# Designing a minibinder for an archaeal DUF3368 protein

A phenylalanine on a loop between helices is the landmark of this site on an archaeal DUF3368 domain-containing protein. Around it lie a tyrosine, a threonine and a mix of aliphatic and charged side chains. The binder is an 86-residue helical miniprotein. Every structure and outcome described here comes from computation, and no binding has been measured.

Target sequence: MDNAVSNAGPLIHLAEIERFALLKVFTKIYIPKKVYEEVCIEGMPGEREVRNAENIEVLSVSKEEVKKISNEIGSKLEEGELEALTLCSRLKVEMFLTDDLDARDAGKQLGFEVHGSVGVIARAYREGLIDLEMAKKALEDLYSISKLFVTRGIIKEAIKELEKVHL

Starting binder: MSPLSRVITEFLYMLWRKFKDERVREAIRRADEELAEVVEEAPLLSNDEIIERVRAAERLFRSFGDRELEEAFKRFMREVERVLRQ

Predicted starting complex, target first:
């Protein structure tokens, strides 16, 4: 199954670079209601895209469920992040999408496969949705256009990894 | 990731999170580009040359007149010197 649970970051940052459509590499993306509320602010990047996406399903997470997972990881994550990790566990979805470094560490601690906006672009390339030049451009736009913090070193390394793949 | 690259990334990330001003964020991007070149060239440079090149990036932050930025850069330089001597 090519399903994922997403935090707000990848939704926002891919929308900022006009590459939200790359999220179609996933058959279904689940987002907690808290993440939906964070992204779907009128006039902000990602609002229109999330509202119109056919592969995004919004699910509610109870405070009891959040408390259970919060106790397990013992770290200070935002409620939206805790709800997303709860969905991963509840739905048995191993793929967790986040651009937040603390959320990434927590997802790995719980045994999930964690990727950010860079990873979504790389997957889109590997699955043939975009070619190498399109992938390089998208990675450069993450650096120069989006509000995501990435370094030049991270972008260069991502490009090198893509160049090793023969499509 | 080299120890130098890690120290640089941690410094820039801390600034990025702390300063939401677009002018400071642009300075962070320029610093990142310059310091990435230093990291790439580091195998060909002495430690003193690396330190000099890293310290030169301070000019990108100096115009803001911000004491917190100045102190953060000083702490960053101490970390750079520390990891180069390992």

In the starting model, binder helix 1 lays Leu12, Tyr13 and Trp16 against target Phe149, while Thr9 rests on target Thr151. Binder helix 2 meets target Tyr143, Arg152 and Lys156, largely through polar contacts. Each mutant is compared with the baseline, the highest-ranking design up to that point. All substitutions are in the binder.

## Helix 2 and its polar partners

D32S/E33D/E40I ranks far worse than the starting design. All three positions lie on helix 2. Asp32 originally hydrogen-bonds to target Tyr143 and the backbone of Arg152, while Glu33 and Glu40 form salt bridges with target Arg152 and Lys156, respectively. The mutant yields no reliable bound model. Removing or shortening these acidic side chains plausibly undoes the polar contacts, but their individual roles cannot be separated.

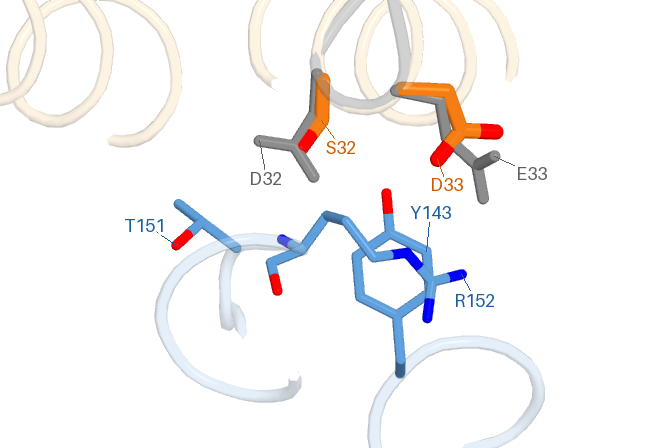
D32S/E33D is laid onto the earlier pose near target Tyr143, Thr151 and Arg152, with old side chains gray, new ones orange and target residues blue. Dashes in these pictures mark polar contacts in a single prediction; the text goes by what most predictions agree on, which may be fewer bonds.

R29A/E33D also ranks far worse. In the baseline, binder Arg29 on helix 2 has a backbone-mediated hydrogen bond with target Tyr143, and Glu33 lies against the same tyrosine. Both replacements have less reach, and again the binder cannot be placed with confidence. E33D is common to both mutants so far, but neither tests it alone.

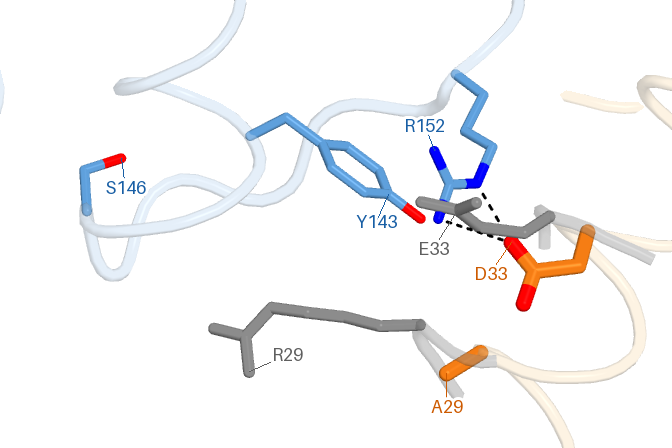
R29A/E33D is shown with target Tyr143, Ser146 and Arg152.

S5N/E40D ranks better and becomes the baseline. On helix 1, Ser5 has no consistent partner, and its replacement Asn5 just grazes target Gly153. The shorter Asp40 keeps the salt bridge to target Lys156. The binder shifts, bringing Met1 and Thr9 against target Ile154 and giving Thr9 a hydrogen bond to Thr151, while Glu33 loses its bridge to Arg152. Closer seating of helix 1 may explain the gain, which belongs to the pair of substitutions.

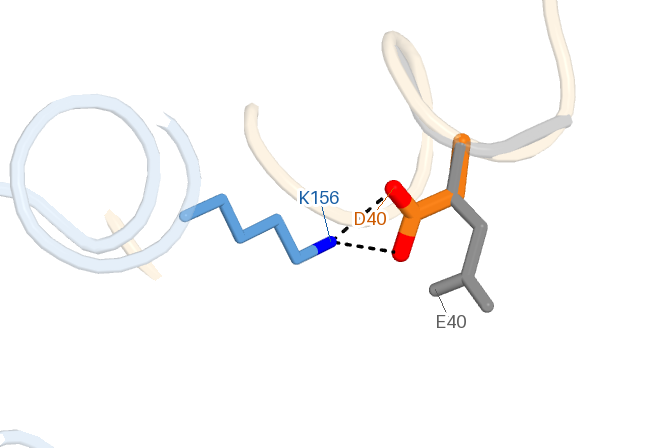
E40D is shown beside target Lys156, with the old binder laid onto the new pose.

## Helix 1 and the residues around the Phe149 loop

M14D ranks better and is carried forward. Neither methionine nor aspartate at this helix 1 position makes a lasting contact with the target, so the contacts do not explain the improvement.

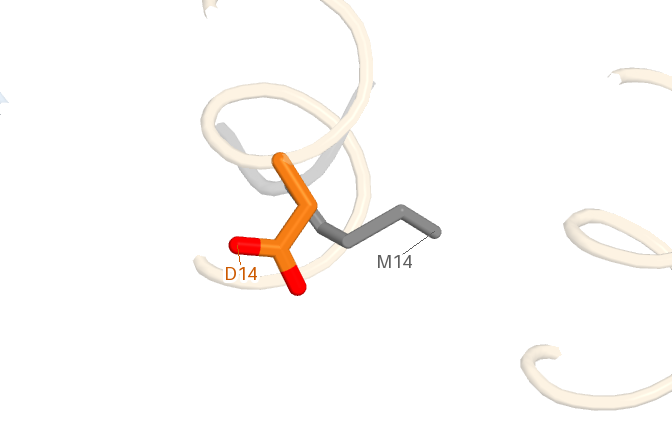
M14D is shown with no target residue close enough to be drawn.

With Y13L/R29Y/D32Q, the design ranks far worse. In the baseline, binder Tyr13 nestles among target Leu101, Phe149, Val150, Thr151 and Ile154 and hydrogen-bonds to the Thr151 backbone. Binder Arg29 now bonds to the backbone of target Lys147 and lies against Phe149, and Asp32 retains its hydrogen bonds. No dependable pose emerges for the mutant. Leucine lacks the ring and hydroxyl of tyrosine, and the other substitutions remove charged groups, so any of them could contribute.

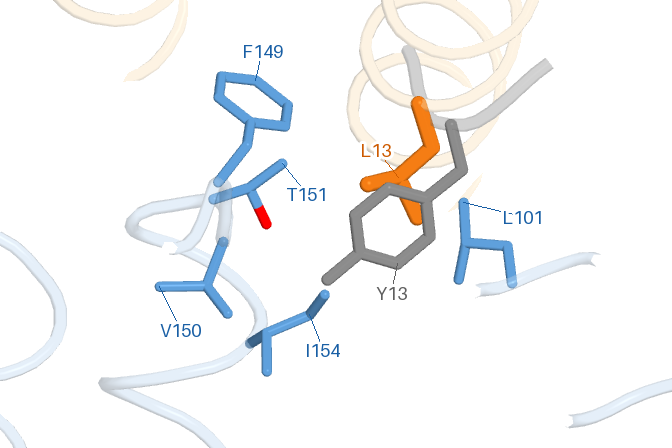
Y13L is shown among target Leu101, Phe149, Val150, Thr151 and Ile154.

R25Q/E26A/A36G, all on helix 2, ranks better and is adopted as the baseline. Positions 25 and 26 have no steady partner before or after. Ala36 rests on target Arg152, whereas Gly36 hardly reaches it. Elsewhere, binder Asp40 gains a salt bridge to Arg152, Asp32 comes against Phe149, and Asn5 settles onto Gly153. Losing the alanine methyl may make room for this arrangement, although A36G is not tested separately.

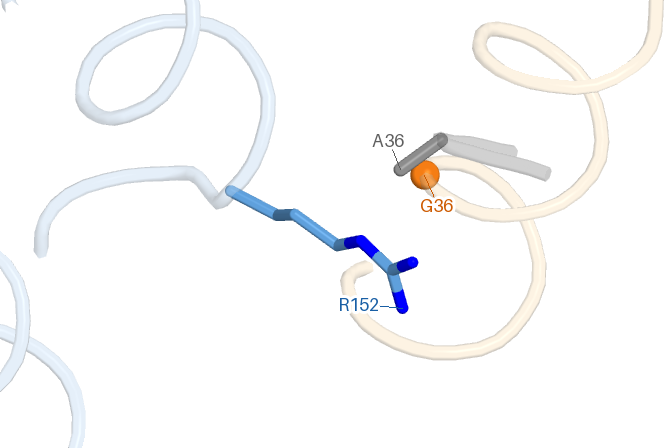
A36G is shown next to target Arg152.

The helix 1 mutant W16Y/R17L ranks worse. Tyr16 still contacts target Phe149, as Trp16 does. The clearer difference is at position 17, where arginine forms salt bridges with target Asp102 and Asp105 and a hydrogen bond to the Leu101 backbone. Leucine keeps only the packing against Leu101. Binder Leu12 and Asp32 also lose touch with Phe149. The missing charge pairing is a likely cost, and the smaller aromatic ring may add to it.

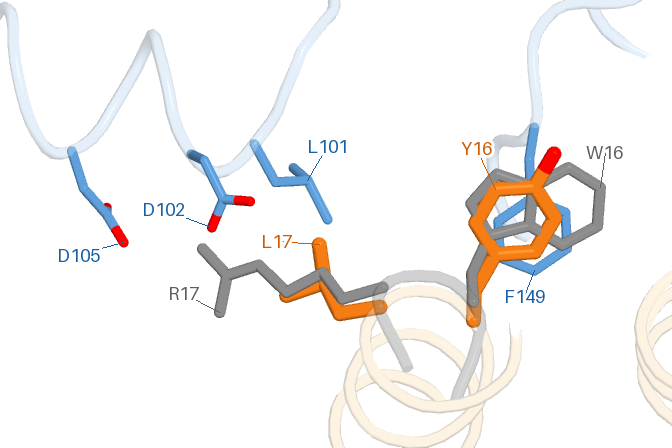
W16Y/R17L is shown with target Leu101, Asp102, Asp105 and Phe149.

## Helix 2 and the binder's N-terminal end

R29A/E33D/D40S ranks worse than the baseline. Ala29 gives up the arginine's contacts with target Lys147 and Phe149. Ser40 exchanges the bridges to Arg152 and Lys156 for a backbone-mediated hydrogen bond with target Lys160, although Asp33 picks up a bridge to Arg152. The pose shifts so that binder Ser2 and Asn5 bond to target Glu157, while Tyr13 loses its contact with Val150 and its bond to Thr151. The new peripheral contacts apparently do not make up for the losses at the loop.

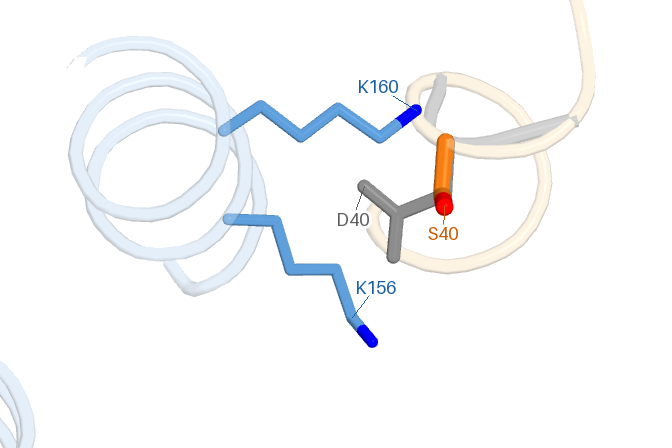
D40S is shown near target Lys156 and Lys160, with the old binder laid onto the new pose.

N5D/E33Q ranks about level with the baseline and is not retained. Asp5 touches target Gly153 more lightly than Asn5, and Gln33, like Glu33, only skims Tyr143 and Arg152. Binder Met1 and Gly36 gain backbone-mediated hydrogen bonds, while Asp32 and Asp40 lose some packing. The result suggests that position 33 does not need a charge in this pose.

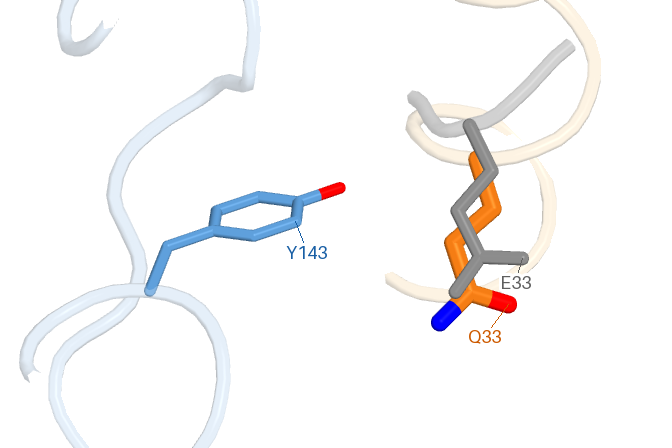
E33Q is shown beside target Tyr143.

The single substitution R29P ranks far worse. Proline loses both the hydrogen bond to the target Lys147 backbone and the packing on Phe149. Binder Tyr13 also loses its bond to Thr151, and Asp32 its contact with Phe149. Position 29 is isolated here, but the cause may be twofold, since proline removes the arginine side chain and also tends to distort a helix.

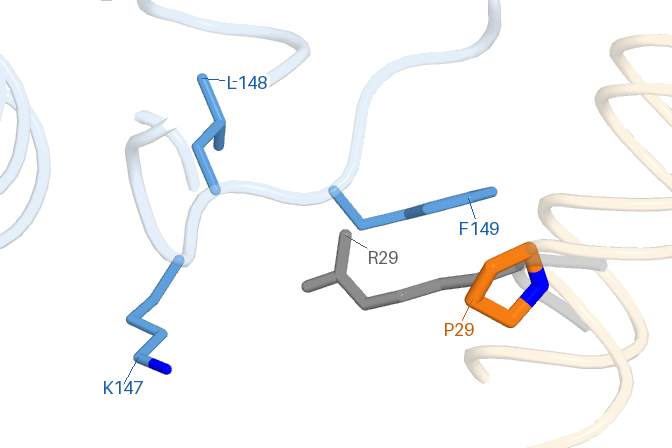
R29P is shown against target Lys147, Leu148 and Phe149.

For N5M/I28V, the ranking is worse. Met5 lies on target Gly153 as Asn5 does, and Val28 on helix 2 preserves the contact of Ile28 with Phe149. The larger differences occur elsewhere: binder Thr9 loses its hydrogen bond and packing with target Thr151, and Met1 moves from Ile154 toward Gly153. A longer residue at 5 or a smaller one at 28 may unsettle the start of helix 1.

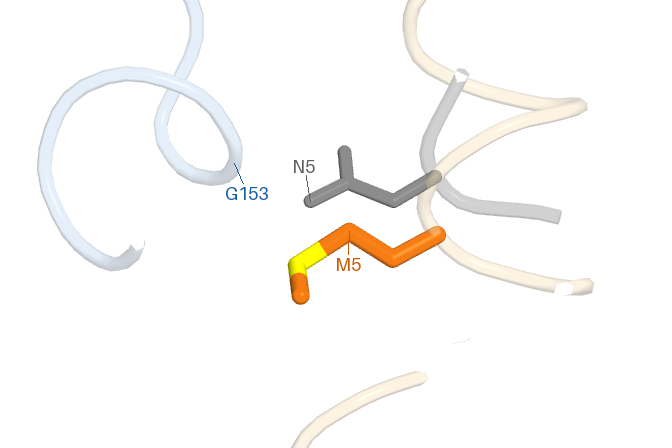
N5M is shown next to target Gly153.

## The charged flanks and the Phe149 loop

W16L/R17S/D40Y ranks far worse. Leu16 still reaches target Phe149, but Ser17 keeps none of the arginine's contacts with Leu101, Asp102 and Asp105. Tyr40 lies against target Lys156 and Lys160 in place of the aspartate's salt bridges. The binder's N-terminal end gains hydrogen bonds to Glu157, while Thr9, Leu12 and Tyr13 each lose packing. Removing complementary charge on both flanks is a reasonable explanation, though the loss of tryptophan may matter too.

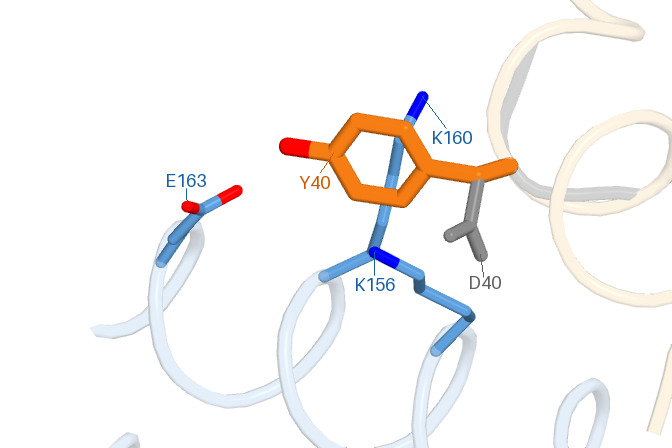
D40Y is shown near target Lys156, Lys160 and Glu163, with the old binder laid onto the new pose.

On its own, D32Y ranks far worse. Binder Asp32 fits against target Phe149 and Thr151 while hydrogen-bonding to Tyr143 and the Arg152 backbone. With tyrosine in its place, the prediction finds no trustworthy pose. The spot appears to need a compact carboxylate, a reading that also fits the earlier mutants carrying serine or glutamine here.

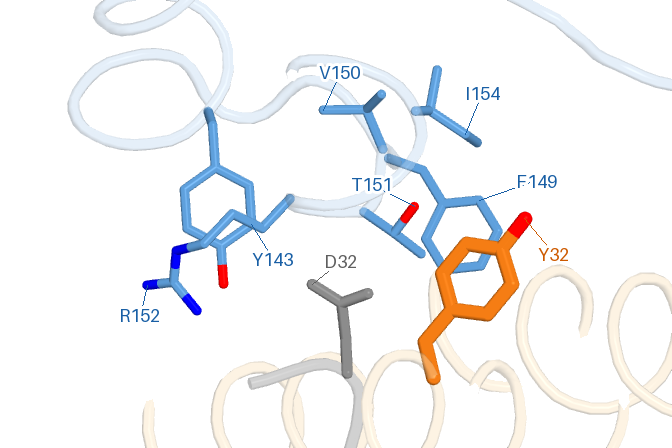
D32Y is shown among target Tyr143, Phe149, Val150, Thr151, Arg152 and Ile154.

N5D/R29W ranks worse. Asp5 again only brushes target Gly153. Trp29 keeps the contact with Phe149 but lacks the arginine's hydrogen bond to the Lys147 backbone, and binder Asp32 and Asp40 lose some packing. Because N5D also appears in a mutant with an unchanged ranking, R29W is the likelier cause. A large ring seems insufficient to replace arginine here.

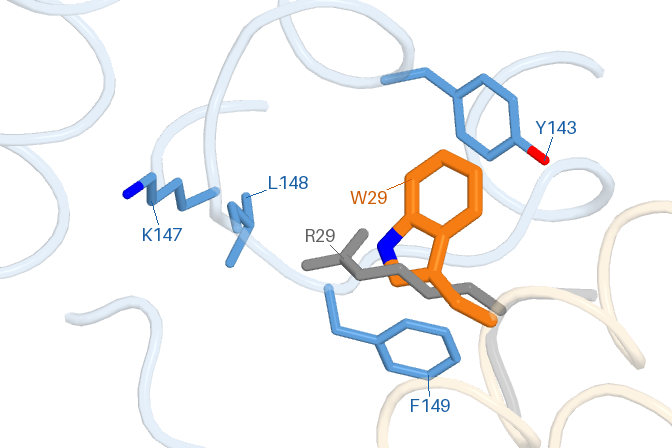
R29W is shown with target Tyr143, Lys147, Leu148 and Phe149.

L12E/I28T/R29L ranks far worse. All three new side chains still touch target Phe149, and Glu12 retains the leucine's contact with Thr151. However, Glu12 and Thr28 put polar groups against an aromatic ring that had nonpolar neighbours at those positions, and Leu29 loses the bond to Lys147. Binder Tyr13 also loses its bond to Thr151 and its contact with Ile154. The chemistry of the residues around Phe149 probably matters as much as their proximity.

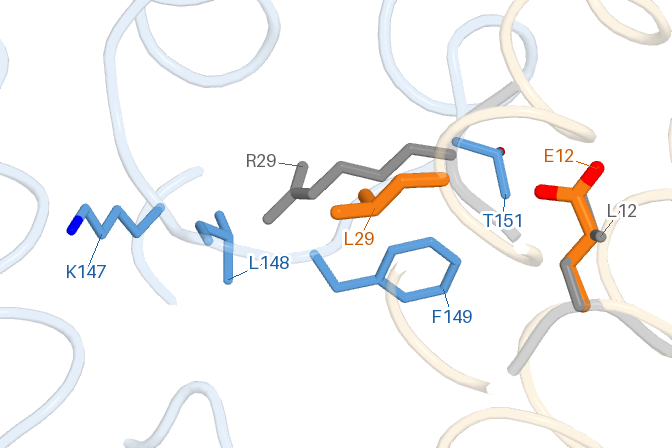
L12E/R29L is shown with target Lys147, Leu148, Phe149 and Thr151.

M1L/R29L/G36D likewise ranks far worse. At the binder's N-terminus, Leu1 keeps the methionine's contact with target Glu157 but not with Ile154. Leu29 again rests on Phe149 without bonding to Lys147. Asp36, unlike glycine, presses against target Arg152 and Lys156 and forms a salt bridge with the latter, while binder Asn5, Tyr13 and Asp32 lose packing. The new bridge does not offset the other changes, and the added bulk at 36 may itself hinder a close fit.

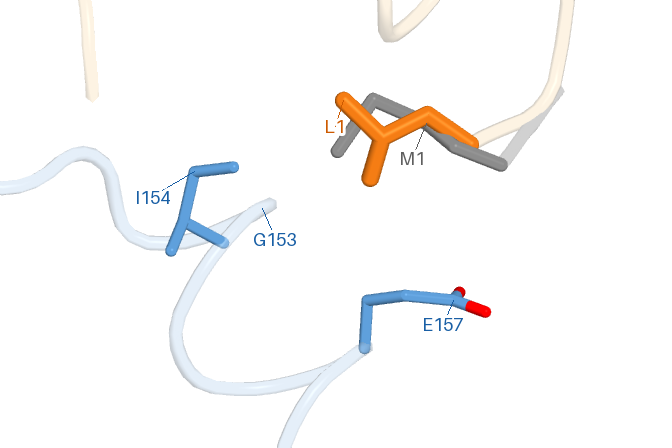
M1L is shown near target Gly153, Ile154 and Glu157.

## The Tyr143 side of the site

E33V leaves the ranking essentially unchanged, and the baseline stays. Binder Glu33 has only glancing contact with target Tyr143 and Arg152, and Val33 grazes Tyr143 alone. Together with the glutamine mutant, this suggests that position 33 contributes little in the current pose.

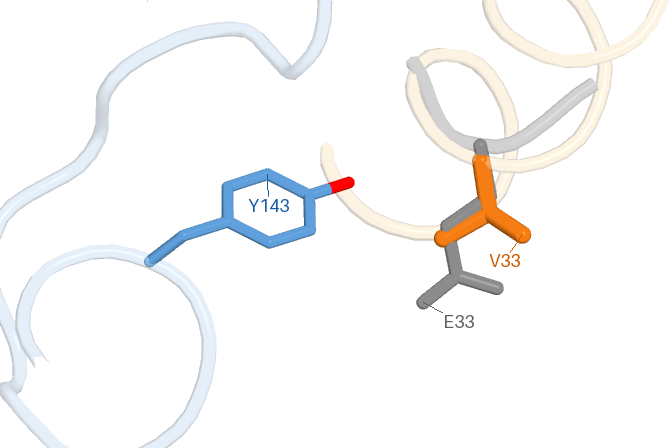
E33V is shown beside target Tyr143.

N5Y/D32V ranks far worse, and the binder adopts a different pose. Val32 touches target Phe149 but loses the aspartate's hydrogen bonds to Tyr143 and Arg152. Tyr5 leaves the asparagine's place at Gly153, lying against target Phe149, Thr151 and Ile154 and bonding to the Phe149 backbone. The result fits a role for Asp32 in positioning the binder, although the bulky Tyr5 may also drive the rearrangement.

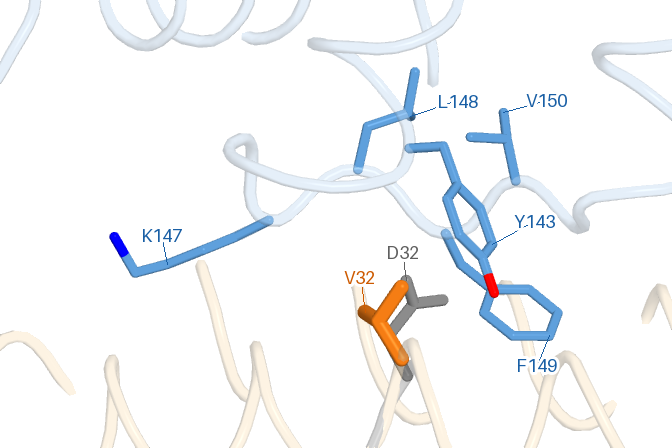
D32V is shown near target Tyr143, Lys147, Leu148, Phe149 and Val150, with the old binder laid onto the new pose.

## What the target wants from a binder

The best design overall carries S5N/M14D/R25Q/E26A/A36G/E40D. It ranks far better than the starting design, and its interface is predicted with confidence.

Final binder: MSPLNRVITEFLYDLWRKFKDERVQAAIRRADEELGEVVDEAPLLSNDEIIERVRAAERLFRSFGDRELEEAFKRFMREVERVLRQ

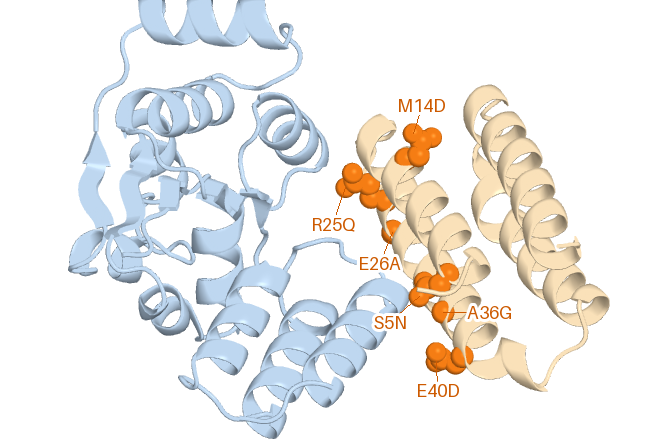
The final complex is shown with the target pale blue, the binder pale orange and the side chains that differ from the start as orange spheres.

The predictions favor a nonpolar and aromatic surround for target Phe149, supplied by binder Leu12, Tyr13, Trp16 and Ile28. Tyr13 also bonds to the target Thr151 backbone, and Thr9 adds a small hydrogen-bonding side chain at the same residue. These positions are either unchanged or altered only alongside others, so their individual weights are uncertain.

The most consistent preferences are for Asp32, a short acid that reaches target Tyr143 and the Arg152 backbone, and Arg29, which combines packing on Phe149 with a hydrogen bond to the Lys147 backbone. Every mutant replacing either ranks worse or far worse. On the flanks, the models favor complementary charges, with binder Arg17 facing target Asp102 and Asp105, and binder Asp40 facing target Arg152 and Lys156. Small residues at 5 and 36 accompany the improvements, position 33 tolerates glutamine or valine, and Asp14 helps for reasons the contacts do not reveal.

The predictions argue against bulk or loss of the carboxylate at 32, proline or a hydrophobic replacement at 29, polar replacements for the aliphatic residues around Phe149, and neutralizing the flanks. New contacts at the rim, such as those to target Glu157, are not predicted to compensate for a looser fit on the Phe149 loop.